# Reading the interface between a minibinder and a DUF2958 protein

The surface covered by this binder centred on a set of strands bearing exposed aromatic and aliphatic side chains. Acidic residues bordered that greasy stretch, and neighbouring loops and helices extended it on either side. It belonged to a DUF2958 domain-containing protein from Pseudomonadota, and the sequence used may be just one domain of that protein.

Target sequence: MTTLLNDTLRAQLRANSLFAAENHRFDPPPVVKLFTPNAGATWLLSELDAEDIAFGLCDLGMGFPELGFVSLAELEAFRGHWGLPIERDLHFIADKPLSAYAREAHLAGRIVA

Starting binder, 70 residues: SEAEFDARARGRIAHFRYLLEEMPEEAQKYFFQVRAKKRLGITDLTDDEQVERLVAAIRERRDSQASALQ

Predicted complex (target, then binder):
Amino acid sequence: MTTLLNDTLRAQLRANSLFAAENHRFDPPPVVKLFTPNAGATWLLSELDAEDIAFGLCDLGMGFPELGFVSLAELEAFRGHWGLPIERDLHFIADKPLSAYAREAHLAGRIVA
Amino acid sequence: SEAEFDARARGRIAHFRYLLEEMPEEAQKYFFQVRAKKRLGITDLTDDEQVERLVAAIRERRDSQASALQ
């Protein structure tokens, strides 16, 4: 059983959250990609606050990718088809800011990452 | 705490007002708060009651994403 975020990822997400609070134009690359193995949902997260509320691009597989907040506790508790949890994409490396991913996702109707 | 989240959500709403001045209108619709503002008929982000309704919608979305998949 593997947690979705390790300490290194949490530290980066937390640092982004603190910087964003002071800098309204801050547009970092997403740090982590999470996905449901069989439900078609994907999240690209860039921030995580001290209460484990993340901010990022959220795509529930319904054609409406959107930037917003999501509870990490809710994601860690999720069990989908066959009891499968949400997983972290271990090969994800961001190549552009979160806003660029959001624009592409809106045009495509889904996260392209 | 919920008070800290509400402050963060209000900050994001304030950032949204900035974005309306700086970003193409098409790009603004990527944000959940833009969709929620339209759905709720909110027209005045200087009105505390309207901002509170928007914050509540943001909080509800925060807590319901994974459950929407079930």

All structures and outcomes described here were computed, with each design judged at its modelled interface; nothing was measured.

At the start, the binder's first helix lay across target Ile53, Phe55 and Phe69, beside the acids Glu47 and Asp49. Its middle section met target Phe64, Glu66 and Leu67, and its fourth helix ran toward target Trp43, Leu60 and Phe78. Each variant was made from the working design, meaning the best one so far, and compared with it.

## A66K

Binder Ala66, in the fourth helix, rested against target Glu74 and Phe78, with its backbone hydrogen-bonded to Glu74. Replacing it with lysine gave a much poorer predicted binder. The model could not place the variant reliably, so there were no new contacts to read. Lysine might have seemed a partner for the acid, but its long, charged side chain probably suited the adjacent aromatic surface badly. Alanine stayed.

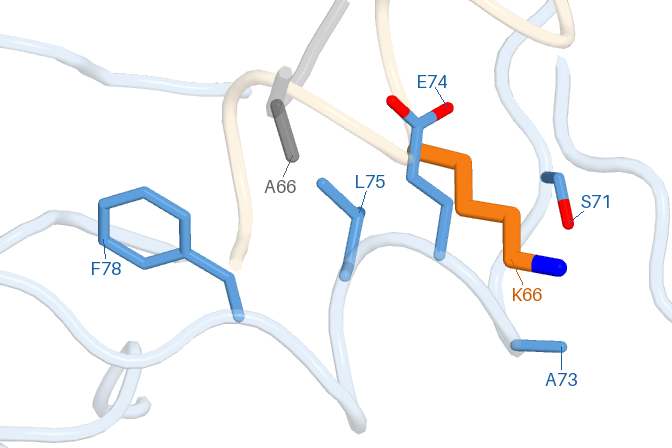
A66K overlaid on the earlier pose, with the old side chain gray, the new one orange and target residues, including Glu74, Leu75 and Phe78, blue. Only one of the repeated predictions is pictured each time, with dashes for its possible hydrogen bonds; a bond that most other predictions lack is treated as absent in the text.

## F31L and R61L

Leucine replaced both binder Phe31, which lay against target Leu67 from the third helix, and binder Arg61, which formed a salt bridge to target Glu66 from the fourth. Predicted affinity decreased sharply, and the pair was dropped. No dependable pose emerged. Leucine can supply neither an aromatic face nor a positive charge, and either loss could have been responsible.

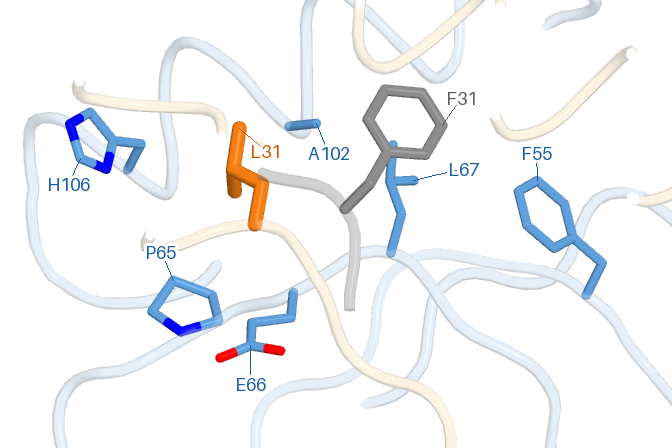
F31L among target residues including Phe55, Glu66 and Leu67.

## A9G and S64E

Binder Ala9, in the first helix, only grazed target Phe69, while the backbone of binder Ser64, in the fourth, hydrogen-bonded to target Glu74. With glycine and glutamate in their places, the variant was far less likely to bind, by the model. Its placement was uncertain, and it was set aside. Glycine may have loosened the helix, or the added acid may have been repelled by target Glu74.

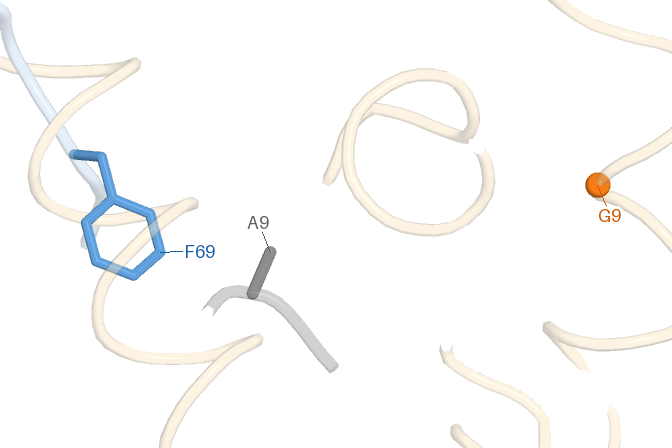
A9G superimposed on the earlier pose beside target Phe69.

## Q65R

This mutation put arginine in place of binder Gln65 in the fourth helix. The glutamine had nestled against target Cys58, Leu60 and Val70 while hydrogen-bonding to Trp43 and the backbone of Phe69. The result was a much poorer predicted binder with no settled pose, so glutamine remained. An amide can both donate and accept hydrogen bonds, and the longer, charged arginine probably could not reproduce that fit.

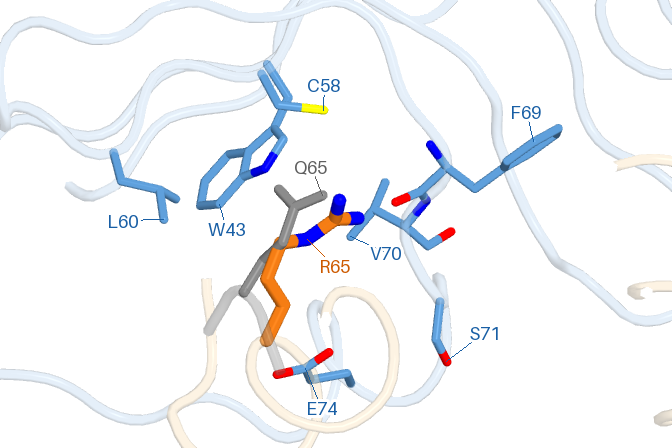
Q65R laid onto the earlier pose near target Trp43, Leu60, Phe69 and Val70.

## L69K

One turn farther along, binder Leu69 sat among target Ala41, Trp43, Leu60 and Phe78. When it became lysine, predicted affinity decreased greatly, and the mutation was rejected. The model found no convincing arrangement of the complex. A likely reason was the cost of stripping water from a charged group to seat it in a nonpolar patch.

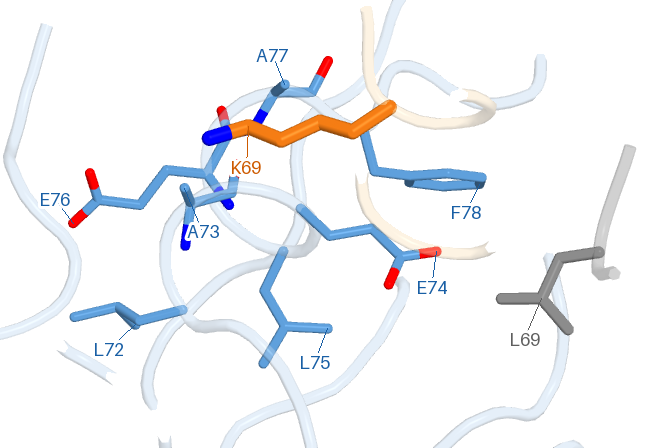
L69K overlaid on the earlier pose, with target Glu74, Leu75 and Phe78.

## E22Q and F32I

Binder Glu22, a first-helix residue with no lasting target contact, became glutamine. Binder Phe32, which brushed target Glu66 and Leu67 from the third helix, became isoleucine. This variant was a poorer predicted binder and was not kept. It lacked a trustworthy pose, and the sparse original contacts did not explain the loss.

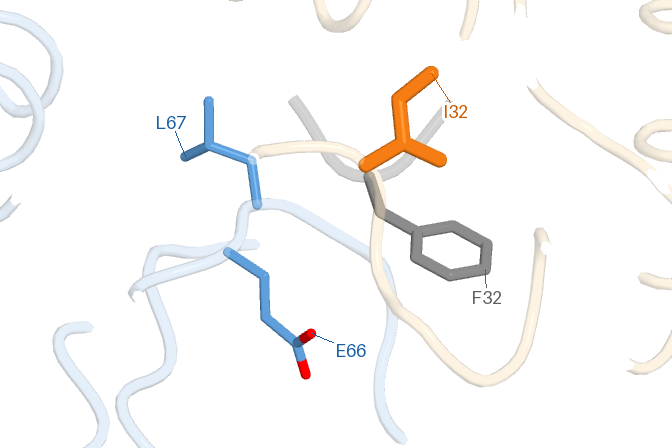
F32I next to target Glu66 and Leu67.

## E22Q

Here binder Glu22, which had no steady partner on the target, was changed to glutamine alone. By the model, binding became far less likely and the pose was unresolved, so glutamate stayed. Interface contacts offered no explanation, although the charge may have mattered within the binder itself. The result also showed why the preceding loss could not simply be blamed on F32I.

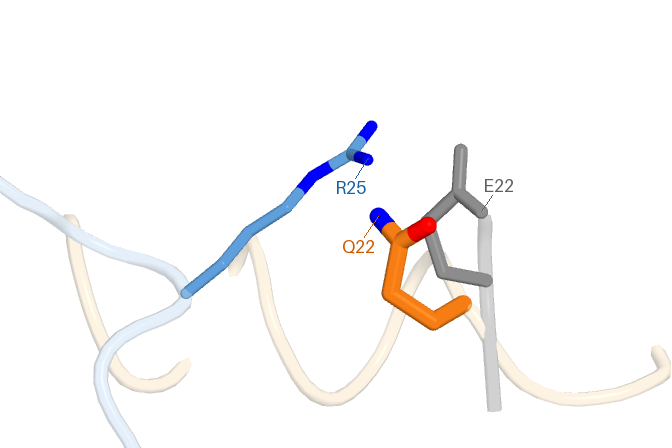
E22Q placed on the earlier pose, with target Arg25.

## A14K and A66V

Lysine replaced binder Ala14, a first-helix residue without a consistent target contact, and valine replaced binder Ala66, which touched target Glu74 and Phe78. Predicted affinity increased, and this became the working design.

Binder Val66 lost the backbone hydrogen bond to target Glu74 but now reached Leu75 as well as Glu74 and Phe78. Binder Lys14 found no steady partner, though its neighbour His15 gained packing and a hydrogen bond with target Phe26. A compact nonpolar group plausibly suited position 66 where lysine had not, but neither mutation was tested alone.

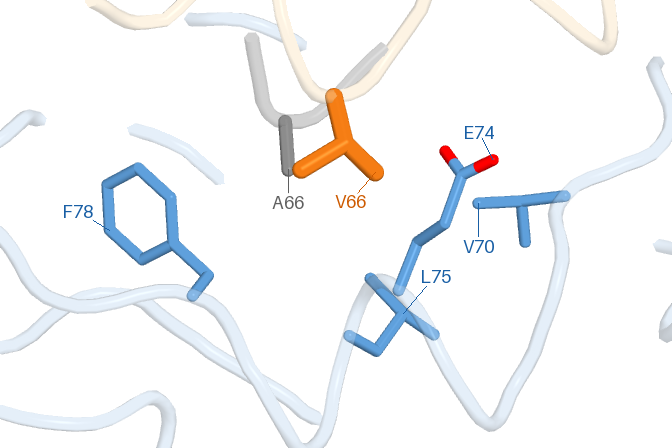
A66V with target Val70, Glu74, Leu75 and Phe78.

## R8Y

Binder Arg8, in the first helix, formed salt bridges with target Glu47 and Asp49, leaned on Phe69 and hydrogen-bonded to the backbone of Ile53. Tyrosine there made a poorer predicted binder, and arginine was retained. The ring still touched target Asp49 and Phe69 and offered a hydrogen bond to Glu47, but the salt bridges and the bond to Ile53 were gone. Binder Gln70 also lost contact with target Phe78. A neutral hydroxyl was apparently an inadequate substitute for a charge beside these acids.

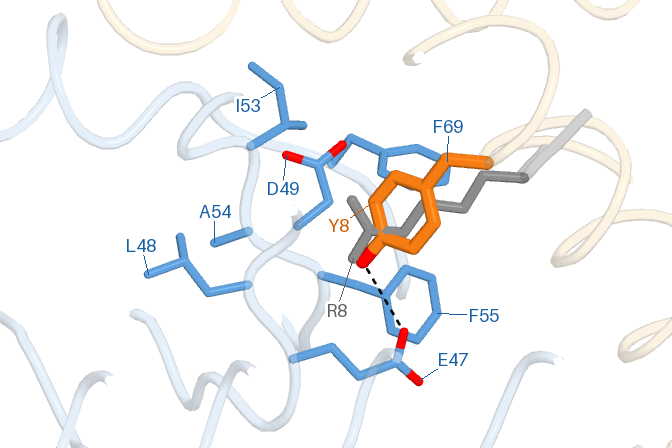
R8Y near target Glu47, Asp49, Ile53 and Phe69.

## K14S and F32Y

Binder Lys14, still without a regular target partner, became serine, and binder Phe32, in glancing contact with target Glu66, became tyrosine. Predicted affinity decreased steeply, and neither mutation was carried forward. Binder Ser14 made no steady contact, and Tyr32 only skimmed target Glu66 and Leu67. However, the binder shifted, and its His15 lost hold of target Phe26. That movement may have caused the decline, though it could not be traced to either mutation.

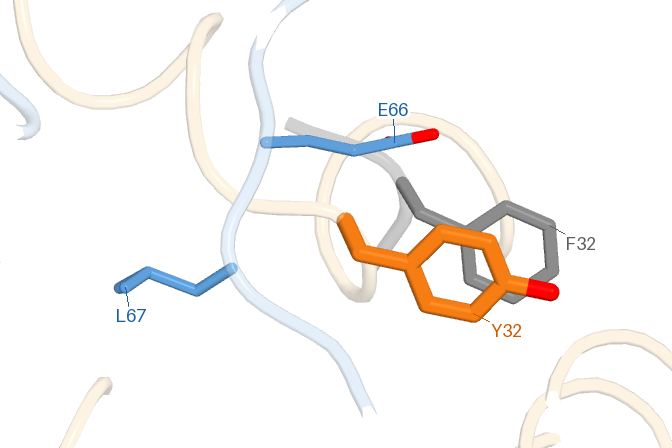
F32Y beside target Glu66 and Leu67.

## E4I and F16I

Isoleucine went into two first-helix positions: binder Glu4, close to the like charge of target Glu51, and binder Phe16, which rested on target Phe55 and Leu67. The model rated this variant much less likely to bind and could not position it securely. It was discarded. Any relief of charge repulsion may have been outweighed by the missing aromatic ring, or by isoleucine's modest tendency to form helices.

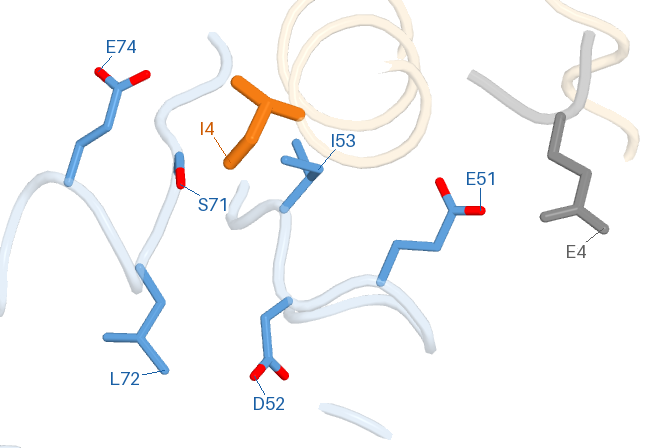
E4I superimposed on the earlier pose near target Glu51, Asp52 and Ile53.

## F32W and L69Q

Tryptophan replaced binder Phe32, which scarcely reached target Glu66, and glutamine replaced binder Leu69 in the patch around target Trp43, Leu60 and Phe78. Together they produced a far poorer predicted binder with no reliable pose, leaving the working design unchanged. As with L69K, a polar group in that patch was a plausible cause, although the bulky tryptophan could also have contributed.

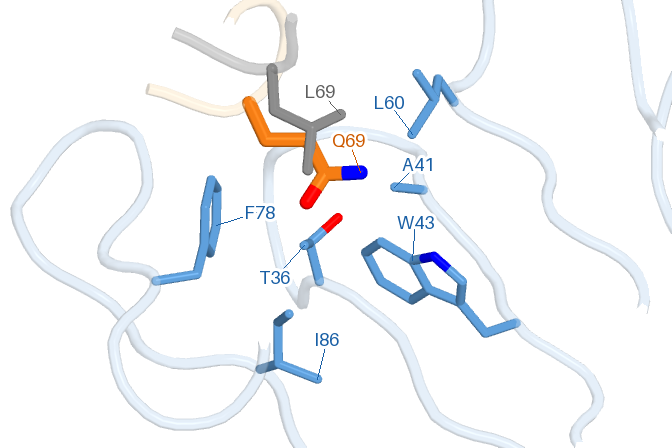
L69Q among target Ala41, Trp43, Leu60 and Phe78.

## S1Y and F5W

The binder's terminal Ser1, whose backbone hydrogen-bonded to target Glu51, became tyrosine. Its first-helix Phe5, seated on target Ile53 and Phe69, became tryptophan. A large decrease in predicted affinity followed, and both were dropped. The complex was too uncertain to interpret, but the larger rings may have crowded this end of the interface.

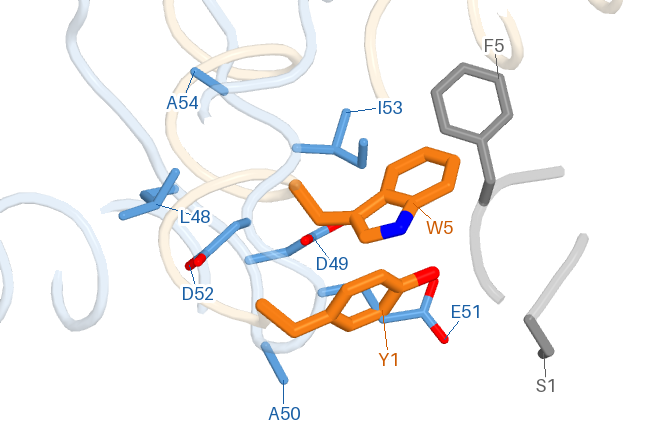
F5W and S1Y laid onto the earlier pose near target Asp49, Glu51 and Ile53.

## R12K and K29L

Binder Arg12, in the first helix, paired with target Glu47 and lay across Phe55 and Phe69, while binder Lys29, in the second, had no stable target contact. Changing them to lysine and leucine, respectively, gave a better predicted binder, which became the working design.

Binder Lys12 preserved the salt bridge and the aromatic contacts, so either basic residue could fill that role. Binder Leu29 had no steady partner, and binder Asp63 came close to the like charge of target Glu74. These contacts did not account for the gain or reveal which mutation produced it.

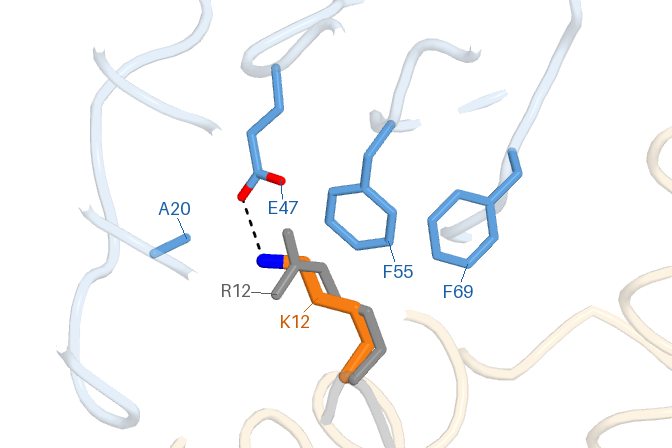
R12K with target Ala20, Glu47, Phe55 and Phe69.

## R35E and L69H

Binder Arg35, in the third helix and now resting on target Phe64, became glutamate. Binder Leu69, still against target Ala41, Trp43, Leu60 and Phe78, became histidine. The variant was less likely to bind, by the model, and was not adopted.

Binder Glu35 made no lasting contact, and His69 touched only target Leu60 and Met62. Gains elsewhere, including backbone hydrogen bonds from binder Gln65 and Val66 to target Glu74, evidently did not compensate. Poorer filling of the nonpolar patch would fit the other results at position 69, but the charge reversal might have shared the blame.

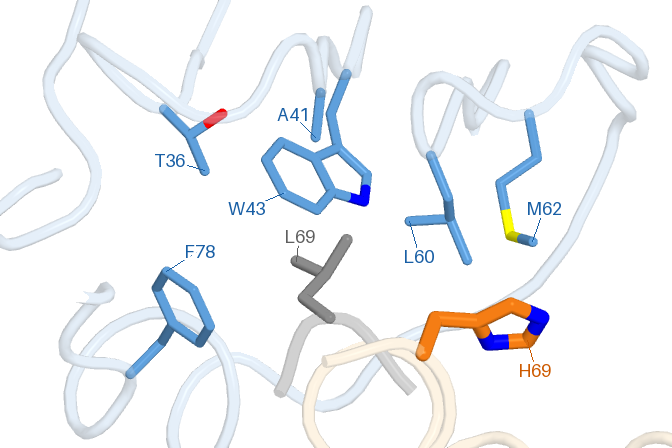
L69H with target Trp43, Leu60, Met62 and Phe78.

## F32H

Binder Phe32, which at this stage made only faint contact with target Leu67, was changed to histidine. Predicted affinity increased greatly, and the variant became the working design.

The backbone of binder His32 hydrogen-bonded to target Glu66. Binder Leu29 now lay against target Leu67, with a hydrogen bond between their backbones, and binder Glu26 formed a salt bridge with target Arg103. In exchange, binder Ala9 and His15 lost their contacts with target Phe69 and Phe26, respectively. The smaller, more polar ring probably helped indirectly, letting this stretch of chain settle against the target. Isoleucine, tyrosine and tryptophan had each come with another mutation, so they offered no clean comparison.

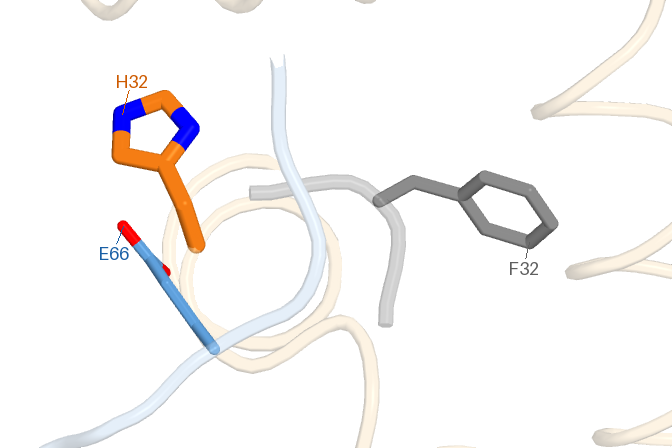
F32H beside target Glu66, with the old binder laid onto the new pose.

## H15F and F31L

Phenylalanine replaced binder His15, which lay against target His24 and Arg25, and leucine replaced binder Phe31, now against target Phe64. This was a much poorer predicted binder, without a well-defined pose, and it was rejected. Both variants containing F31L had fared badly, hinting that the ring mattered. Still, removing histidine's polar character beside the target loop could also have done the damage.

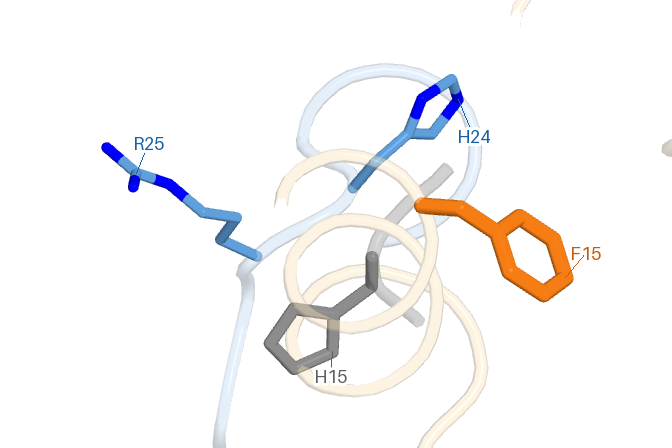
H15F overlaid on the earlier pose beside target His24 and Arg25.

## Q65V

Binder Gln65, still hydrogen-bonded to target Trp43 and the backbone of Phe69 amid Cys58, Leu60 and Val70, became valine. By the model, the variant was far less likely to bind, and no clear placement emerged. Glutamine stayed. Valine's side chain cannot form hydrogen bonds, and together with Q65R this suggested that the site needed glutamine's particular reach and neutral polar tip.

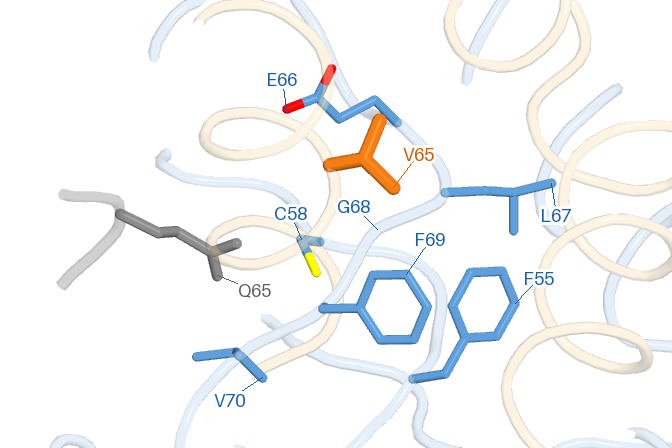
Q65V placed on the earlier pose near target Cys58, Phe69 and Val70.

## I58K

Binder Ile58, in the fourth helix, pressed against target Phe69. With lysine in its place, predicted affinity decreased sharply, and isoleucine was kept. The model gave no dependable complex. The charge probably disturbed the nonpolar packing around target Phe69, where the binder's first and fourth helices converged.

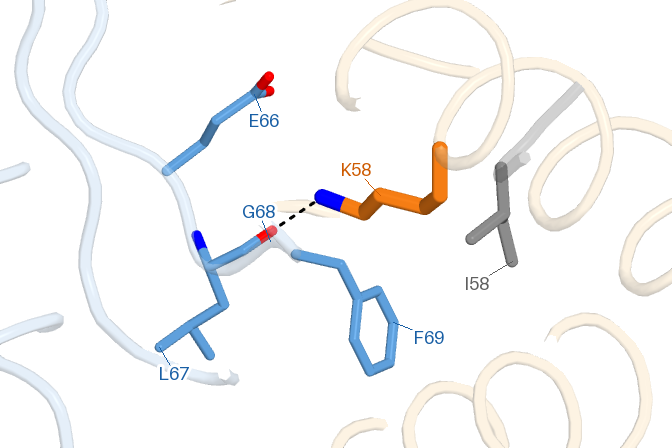
I58K superimposed on the earlier pose near target Glu66, Leu67 and Phe69.

## The design carrying R12K, A14K, K29L, F32H and A66V

The best design overall was the one reached with F32H. It was a far better predicted binder than the start, and its interface was modelled with confidence.

Final sequence: SEAEFDARARGKIKHFRYLLEEMPEEAQLYFHQVRAKKRLGITDLTDDEQVERLVAAIRERRDSQVSALQ

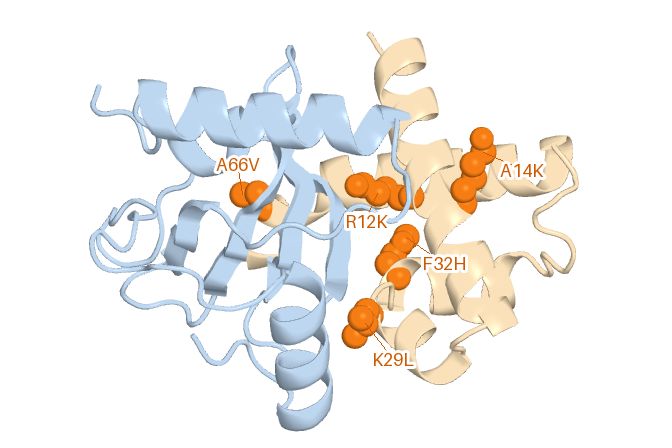
The whole final complex, with the target pale blue, the binder pale orange and side chains that differ from the start as orange spheres.

## What this target wants from a binder

The predictions favored nonpolar side chains over the target's greasy patches. Binder Phe5 and Ile58 covered target Phe69, binder Leu69 fitted beside target Trp43, Leu60 and Phe78, and a compact binder Val66 reached target Leu75. Within that surface, they favored glutamine at binder position 65, where it both packed and hydrogen-bonded.

Along the acidic border, the preferred designs offered positive charge: binder Arg8 to target Glu47 and Asp49, binder Lys12 to target Glu47, and binder Arg61 to target Glu66. In the binder's middle section, the predictions favored histidine at position 32, which brought backbone hydrogen bonds to target Glu66 and Leu67.

The clearest things to avoid, by the model, were lysine at binder positions 58, 66 and 69, replacing binder Gln65, and removing the charge of binder Arg8. Even binder Glu22, with no steady target contact, was better left unchanged.